Side-chain swaps in a minibinder against a SUKH-3 immunity protein

The target was a bacterial SUKH-3 immunity protein: MKYPNHINSDFFKKMITAGWYAGREVVLDKLPSHLEEFSDEVKNFLNEIWFLNIVHDVFYSDQYQDIKYYNVIYSFGETTLKLIDYSQDDEYLNLYKSQVHKKIRNFGYKDGREILIDEDGRIYEIPDSGDLYYLGGRFYEGLFNLIYGRGESYLALGGGEFINLKNKEKYNINNI

The starting design was a helical minibinder of 64 residues: MMTLFEFLMELLKEKMKEKGIKVGENGIIEEDFFIAFVLNNPELIKELLKENEEKIEKFKKEQQ

Folding the sequences together gives this model.
């Protein structure tokens, strides 16, 4: 697995604090069967992050000028798999599959909201609206963008088409 | 209070001393050095974590 050189040390500090190290292997005799059909590259990435709980702290000021603090927990693997074994029926995942025209599966949660990965290693999130967002990047670049919000944001329009929320241009997912 | 990240750095420092490997200036490991070490030395880190699994789990529980 190659690690992007431009990802900052704070990202890796959070990963290491969660138990991550380069080349980490978890014995996945329980890897969900729907993930076994993915490429070795995707499976190696999942093997490195499986069973991690990554904590990212967020500070903001509310309308009363009070500084609020909360953390966002990104959970992967068995600590979240009870929800995955509930297995959103094939219709739910078929909806998102049709939006990207790729194999796509849940592989983690952001405070209980689903995080999806496609067969090319692109990472997506589903906020409260139920819309499908792609934040740019594959594997660790995608994970970094998901946690820090530093990538471009693309909203799924269906049929593999996405709109960049900043420049309002439309793209095929294969070209971003 | 010591963080889990700082605890992992202390474990690495002890392992490096046991192996006779020089530990940074004045025996201090910087965070960026540790991160680079984790990125470039997977087998040693795997060994370190496996050897200290019980200590790490105990430390995590004491932080709760």
């Amino acid at each position: 697995m190659k690690y992007p050189n431009h990802i900052n040390s704070d990202f890796f500090k959070k990963m290491i604090t969660a138990g991550w190290y380069a080349g980490r292997e978890v014995v996945l005799d329980k890897l969900p069967s729907h993930l076994e059909e993915f490429s070795d590259e995707v499976k190696n990435f999942l093997n490195e992050i499986w069973f991690l709980n990554i904590v990212h702290d967020v500070f903001y000021s509310d309308q009363y000028q009070d500084i609020k603090y909360y953390n966002v927990i990104y959970s992967f693997g068995e600590t979240t798999l009870k929800l995955i074994d509930y297995s959103q029926d094939d219709e739910y995942l078929n909806l998102y599959k049709s939006q990207v025209h790729k194999k796509i599966r849940n592989f983690g949660y952001k405070d209980g909201r689903e995080i999806l990965i496609d067969e090319d290693g692109r990472i997506y999130e589903i906020p409260d609206s139920g819309d499908l967002y792609y934040l740019g990047g594959r594997f660790y670049e995608g994970l970094f963008n998901l946690i820090y919000g530093r990538g471009e944001s693309y909203l799924a329009l269906g049929g593999g088409e996405f709109i960049n929320l900043k420049n309002k241009e439309k793209y095929n997912i294969n070209n971003i | 209070m010591m963080t889990l990240f700082e605890f992992l750095m202390e474990l690495l420092k002890e392992k490096m001393k046991e192996k006779g490997i020089k530990v940074g200036e004045n025996g201090i490991i910087e965070e960026d050095f540790f991160i680079a070490f984790v990125l470039n030395n997977p087998e040693l880190i795997k060994e370190l974590l496996k050897e200290n699994e019980e200590k790490i789990e105990k430390f995590k529980k004491e932080q709760q």

The site comprised a target helix bearing S9, F12, K13, I16 and T17, together with loop residues including Y3, W20, Y21 and G23. Everything said here about structures and binding outcomes comes from computational prediction rather than measurement.

From the binder's first helix, L4 lay against target T17, and F5 against target K13 and I16. From its second, E31 formed a salt bridge with target K13, F34 and I35 covered the target helix, V38 spanned target I16 and Y21, and L39 met target Y3, F12 and W20. From its third, I45, K46 and L49 gathered around target Y21.

The first variant carried K46I, and its predicted engagement of the target waned sharply. The lysine had rested against target Y21, whereas with isoleucine the binder could not be placed reliably. A short, branched side chain may be a poor substitute for a long, flexible one lying along an aromatic ring.

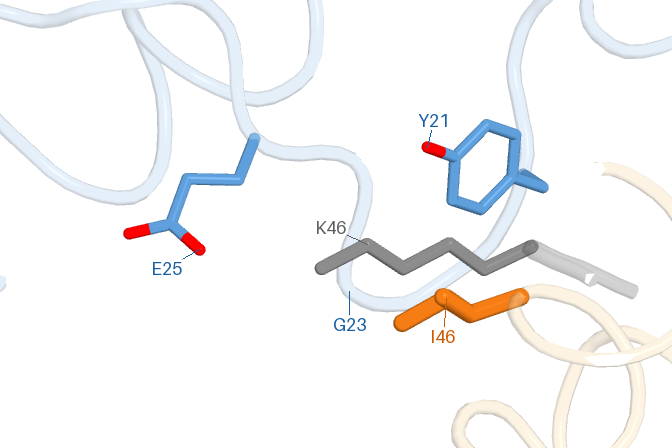
K46I is shown near target Y21, G23 and E25, with the old side chain gray, the new one orange and target residues blue. Each close-up shows one of several predicted models, with close polar atoms joined by dashes; the discussion ignores those that don't recur across predictions.

When E31D was made, the binder was predicted to bind far better. Aspartate, one methylene shorter, kept the salt bridge to target K13 without pressing against that residue. Binder F5 now reached target T17, and binder K46 met target G23 and hydrogen-bonded to its backbone, while binder F34 and I35 eased away from target I16. The shorter acid may have let the binder settle more favorably. This became the best design so far, and the next variants were built on it.

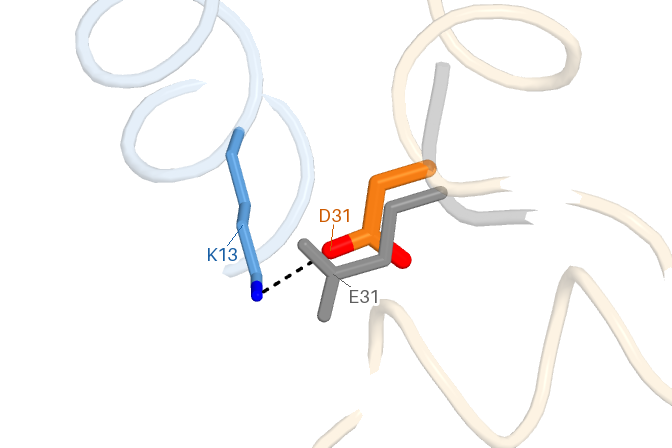
E31D is shown beside target K13.

With E14K, the binder was expected to bind much less avidly. Neither side chain at this first-helix position held a steady target contact, yet binder F5 left target T17, and the hydrogen bonds from binder D32 to target S9 and from binder K46 to target G23 disappeared. The charge reversal presumably acted indirectly.

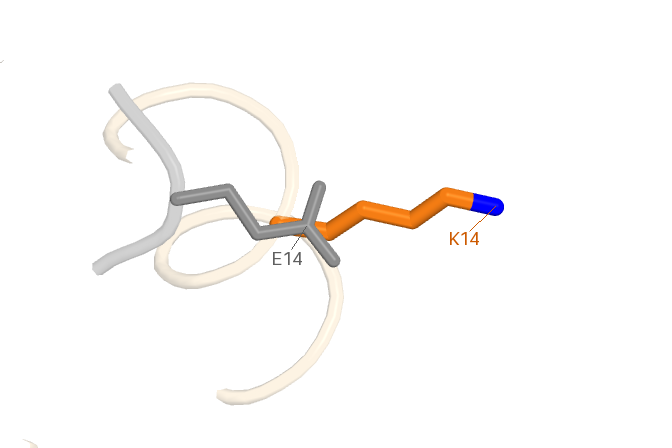
E14K is shown, with no target residue close enough to draw.

Following M9R, the modelled complex showed greatly impaired binding. Binder M9, in the first helix, had no steady hold on the target, so lost contacts at that position could not explain why the docking became uncertain. A charge in place of methionine may have disturbed the binder's own packing.

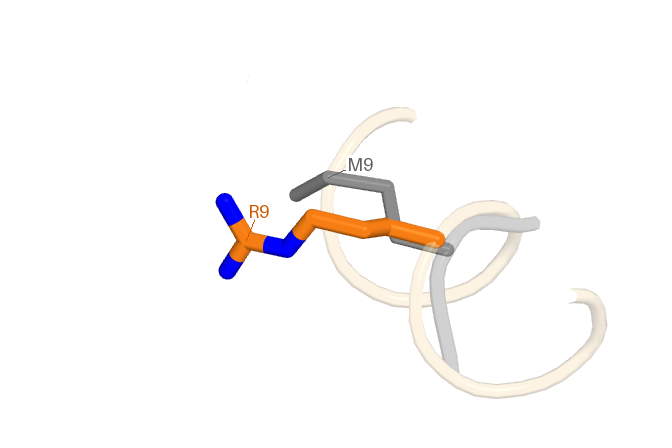
M9R is shown without any nearby target residue.

Together, M1S, F7L and D31E were likely very detrimental to binding, relative to the best design so far. Binder positions 1 and 7 stayed clear of the target, while the restored glutamate kept the salt bridge and again leaned on target K13. The result agreed with a preference for aspartate, although the other swaps could have contributed.

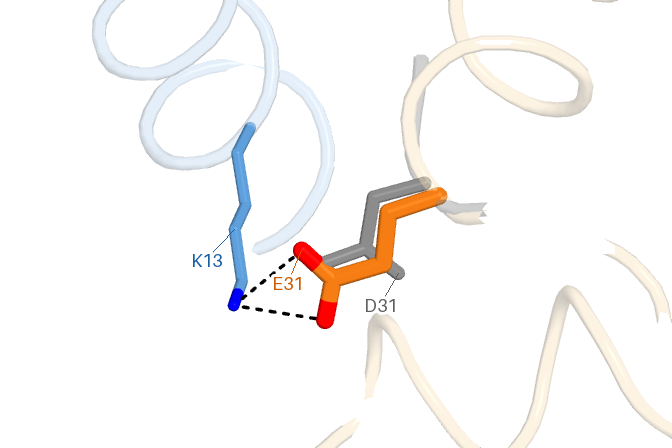
D31E is shown beside target K13.

In the variant with F34I, I35V and L49F, computed engagement fell steeply, and no dependable arrangement emerged. Binder F34 had grazed target I16, binder I35 had covered target S9, F12 and K13, and binder L49 had adjoined target Y21. All the replacements were hydrophobic, which suggested that size and shape mattered too.

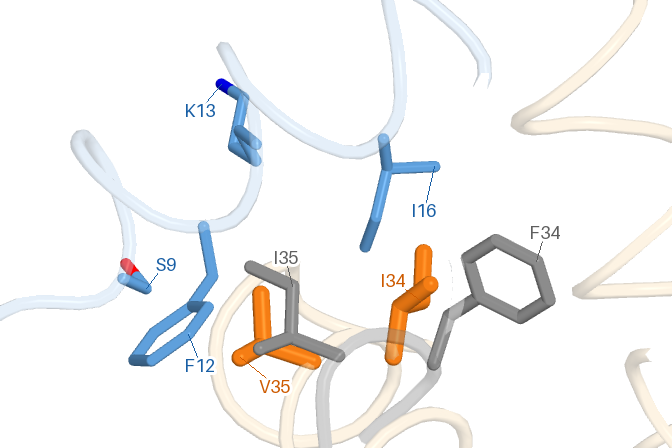
I35V and F34I are shown with target S9, F12, K13 and I16.

When F5Y, D31E and V38K were combined, the binder was predicted to bind far worse, and its placement was unresolved. Lysine brought a charge to where valine had fitted against target I16 and Y21, and tyrosine added a hydroxyl to the ring lying on the target helix. Burying either polar group could be costly, quite apart from the return of glutamate.

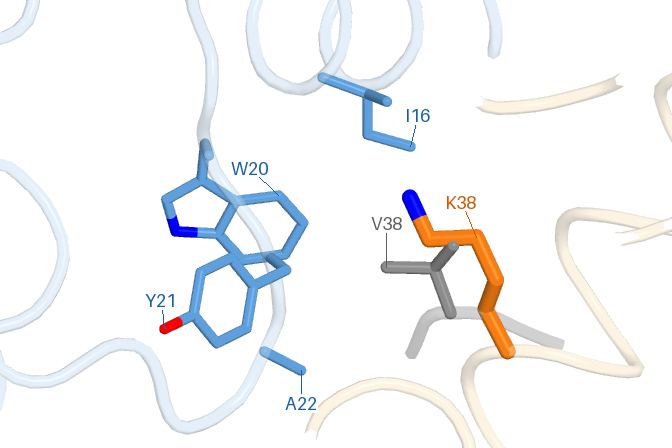
V38K, laid onto the earlier design's pose, is shown with target I16, W20, Y21 and A22.

With L4G, V38I and K46G, the binder was expected to bind much less avidly and had no clear docking position. Glycine removed binder L4's light touch on target I16, T17 and G19, as well as the lysine that reached target Y21 and G23. It may also have loosened the helices, while isoleucine may have crowded target I16 and Y21.

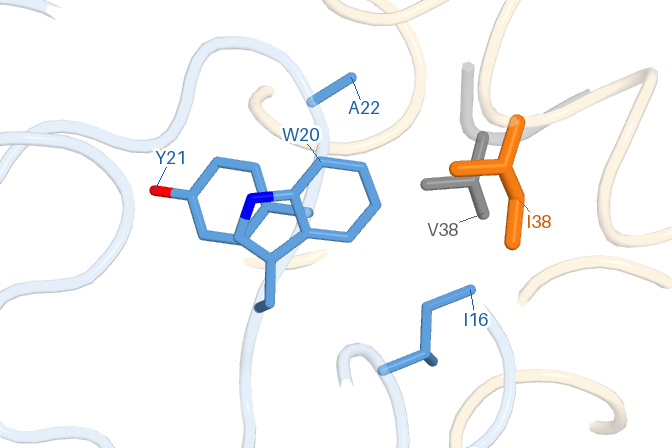
V38I is shown with target I16, W20, Y21 and A22.

Following L39A, K46Q and L49I, the modelled complex showed severely impaired binding and an uncertain geometry. Alanine was probably too small to replace leucine against target Y3, F12 and W20. The other swaps both altered partners of target Y21, however, so the loss could not be assigned to one change.

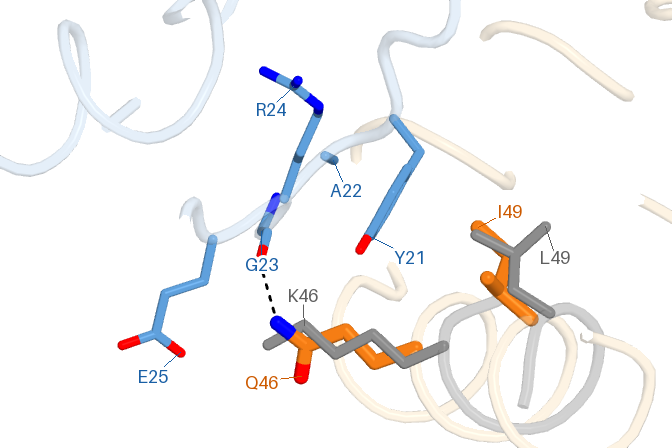
K46Q and L49I are shown along the target loop from Y21 to E25.

A36D was likely to be strongly detrimental to binding. This second-helix position made no steady target contact before or after. Nevertheless, binder F34 and I35 returned to target I16, while binder F5 lost target T17 and binder K46 lost target G23. The added charge seemed to undo the adjustment that had accompanied E31D.

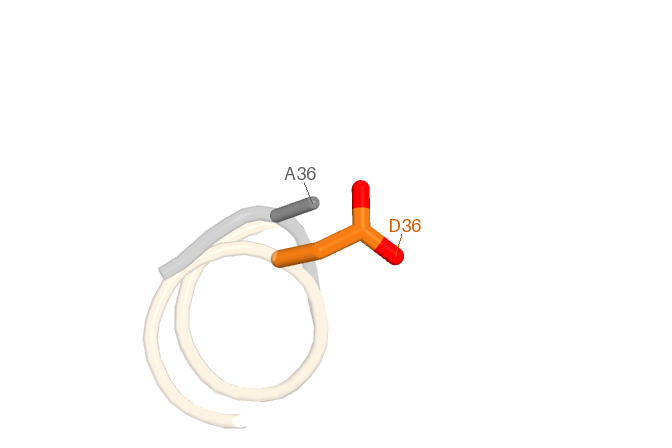
A36D is shown, with no target residue within drawing range.

For the variant carrying F7L, D32E and K46R, predicted engagement dropped markedly. Binder position 7 remained out of contact. Glutamate merely brushed target S9, where aspartate had made a hydrogen bond, and arginine kept the backbone hydrogen bond to target G23 but no longer nestled against target Y21 or G23. Preserving charge was apparently not enough, though no swap was tested alone.

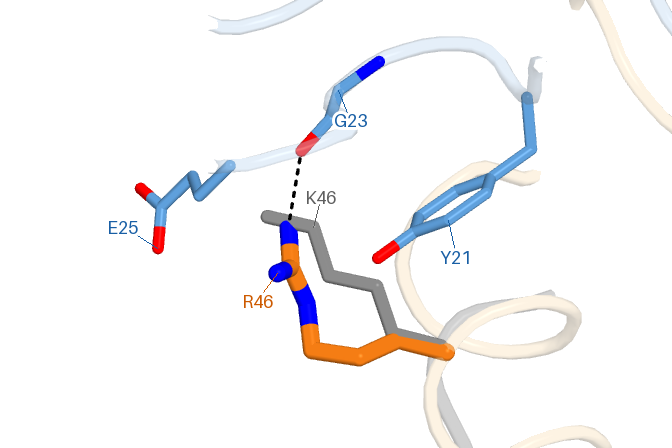
K46R is shown with target Y21, G23 and E25.

When I35M was made, the binder was predicted to bind far worse. Methionine retained target S9 and F12 but lost target K13, and the binder shifted. Binder L8 found target T17, binder F34 met target K13, and binder D31 replaced D32 in bonding to target S9, while binder F5 left target I16 and T17. The compact, branched isoleucine probably seated the second helix better.

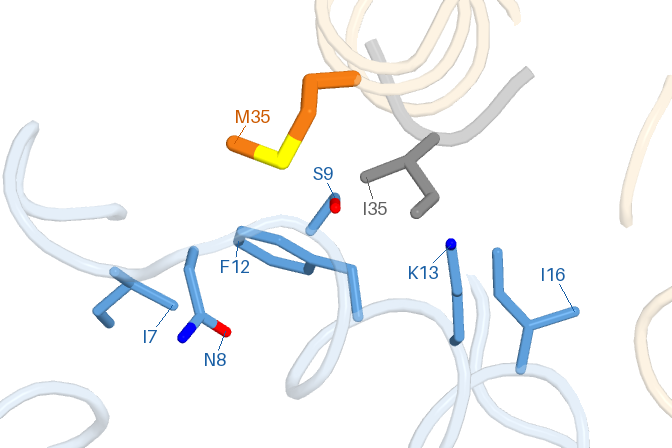
I35M is shown amid target residues including S9, F12, K13 and I16.

With M1G, K13V and L49P in the binder, much less avid binding was expected, and no trustworthy placement was found. Binder M1 and K13 had lacked steady target contacts, whereas L49 had supported target Y21. Proline could both remove that support and distort the third helix, making it a plausible but unproven cause.

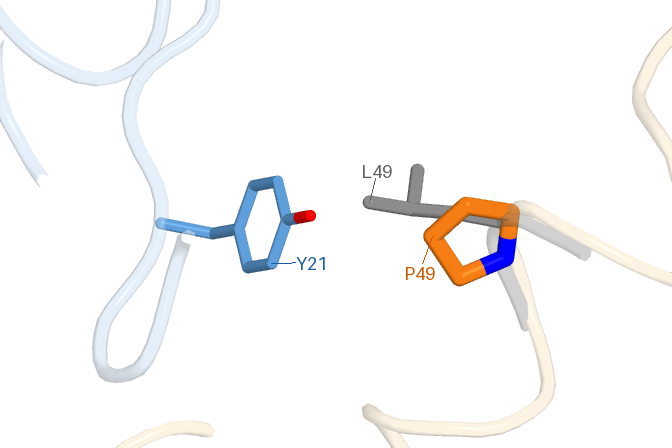
L49P, laid onto the earlier design's pose, is shown beside target Y21.

Following L4S, the modelled complex showed greatly weakened binding and lost its defined arrangement. The leucine had only skimmed target I16, T17 and G19, which hardly explained so large an effect. It may also have shielded the interface edge or steadied the first helix, tasks ill suited to a small polar residue.

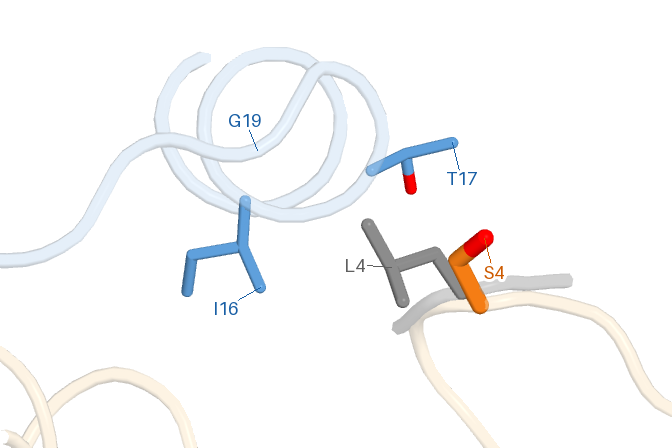
L4S is shown with target I16, T17 and G19.

The combination of F5A, D31E and F34V was likely very harmful to binding and left the binder's position in doubt. Besides restoring glutamate, it removed the ring spanning target K13, I16 and T17 and the ring grazing target I16. Loss of hydrophobic surface was a reasonable explanation, but the swaps' effects could not be separated.

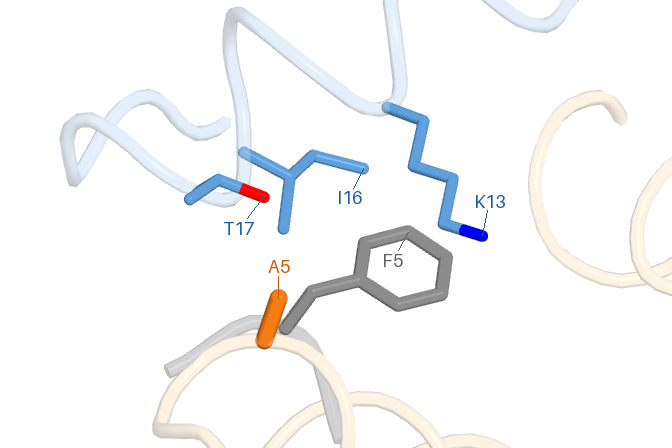
F5A is shown with target K13, I16 and T17.

In the variant with M1G, E6D and D31E, computed engagement waned. Binder positions 1 and 6 stayed off the target. Glutamate again lay against target K13 with the salt bridge intact, and binder K46 lost its close fit against target G23. The decline was once more consistent with a preference for aspartate at binder position 31.

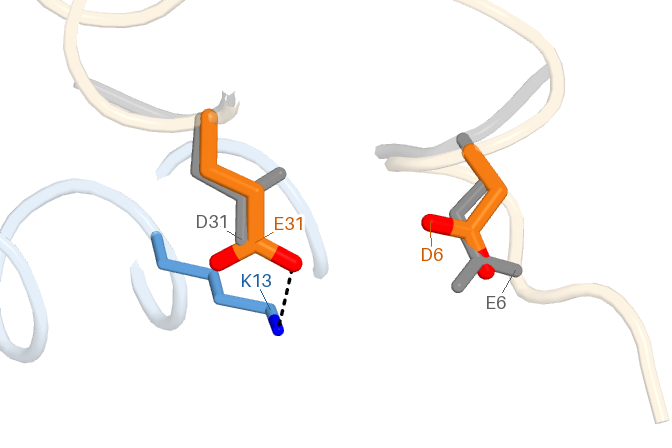
D31E and E6D are shown, along with target K13.

When E6D, K13A and L44K were made in the binder, it was predicted to bind better, and this variant became the best design so far. None of these positions steadily touched the target before or after, so contacts did not explain the gain. Alanine's helix-forming tendency or a better distribution of surface charge may have helped, but no single swap could be credited.

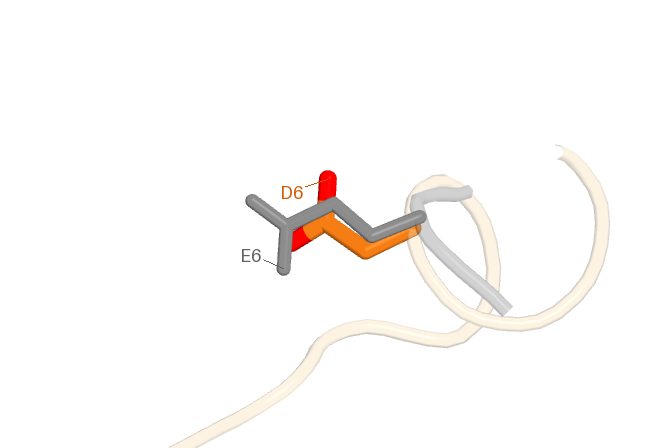
E6D is shown, with no target residue near enough to draw.

That variant was the best overall, carrying E6D, K13A, E31D and L44K, and was predicted to bind far better than the starting design, with a confidently modelled interface: MMTLFDFLMELLAEKMKEKGIKVGENGIIEDDFFIAFVLNNPEKIKELLKENEEKIEKFKKEQQ

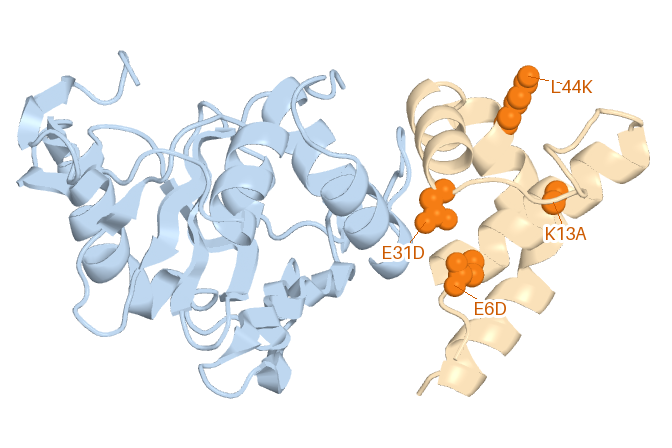
The final complex is shown with the target pale blue, the binder pale orange and side chains that differ from the start as orange spheres.

Against this target, the predictions favored a closely fitted hydrophobic face. It consisted of phenylalanine at binder position 5 across target K13, I16 and T17, isoleucine at 35 against target S9 and K13, valine at 38 against target I16 and Y21, and leucine at 39 among target Y3, F12 and W20. Binder I45 and L49 completed the surroundings of target Y21. Of these positions, only 35 was changed alone, so the case for the rest lay in their contacts and, where tried, combined swaps.

The favored polar contacts appeared to depend on side-chain length and shape as well as charge: aspartate at binder position 31 for target K13, aspartate at 32 for target S9, and lysine at 46 to lie along target Y21 and reach the backbone of target G23. The predictions argued against lengthening those acids, reshaping the hydrophobic face, or placing glycine or proline in its helices. They also disfavored serine at binder position 4, arginine at 9, lysine at 14 and aspartate at 36, showing that a residue with little or no target contact was not necessarily free to change.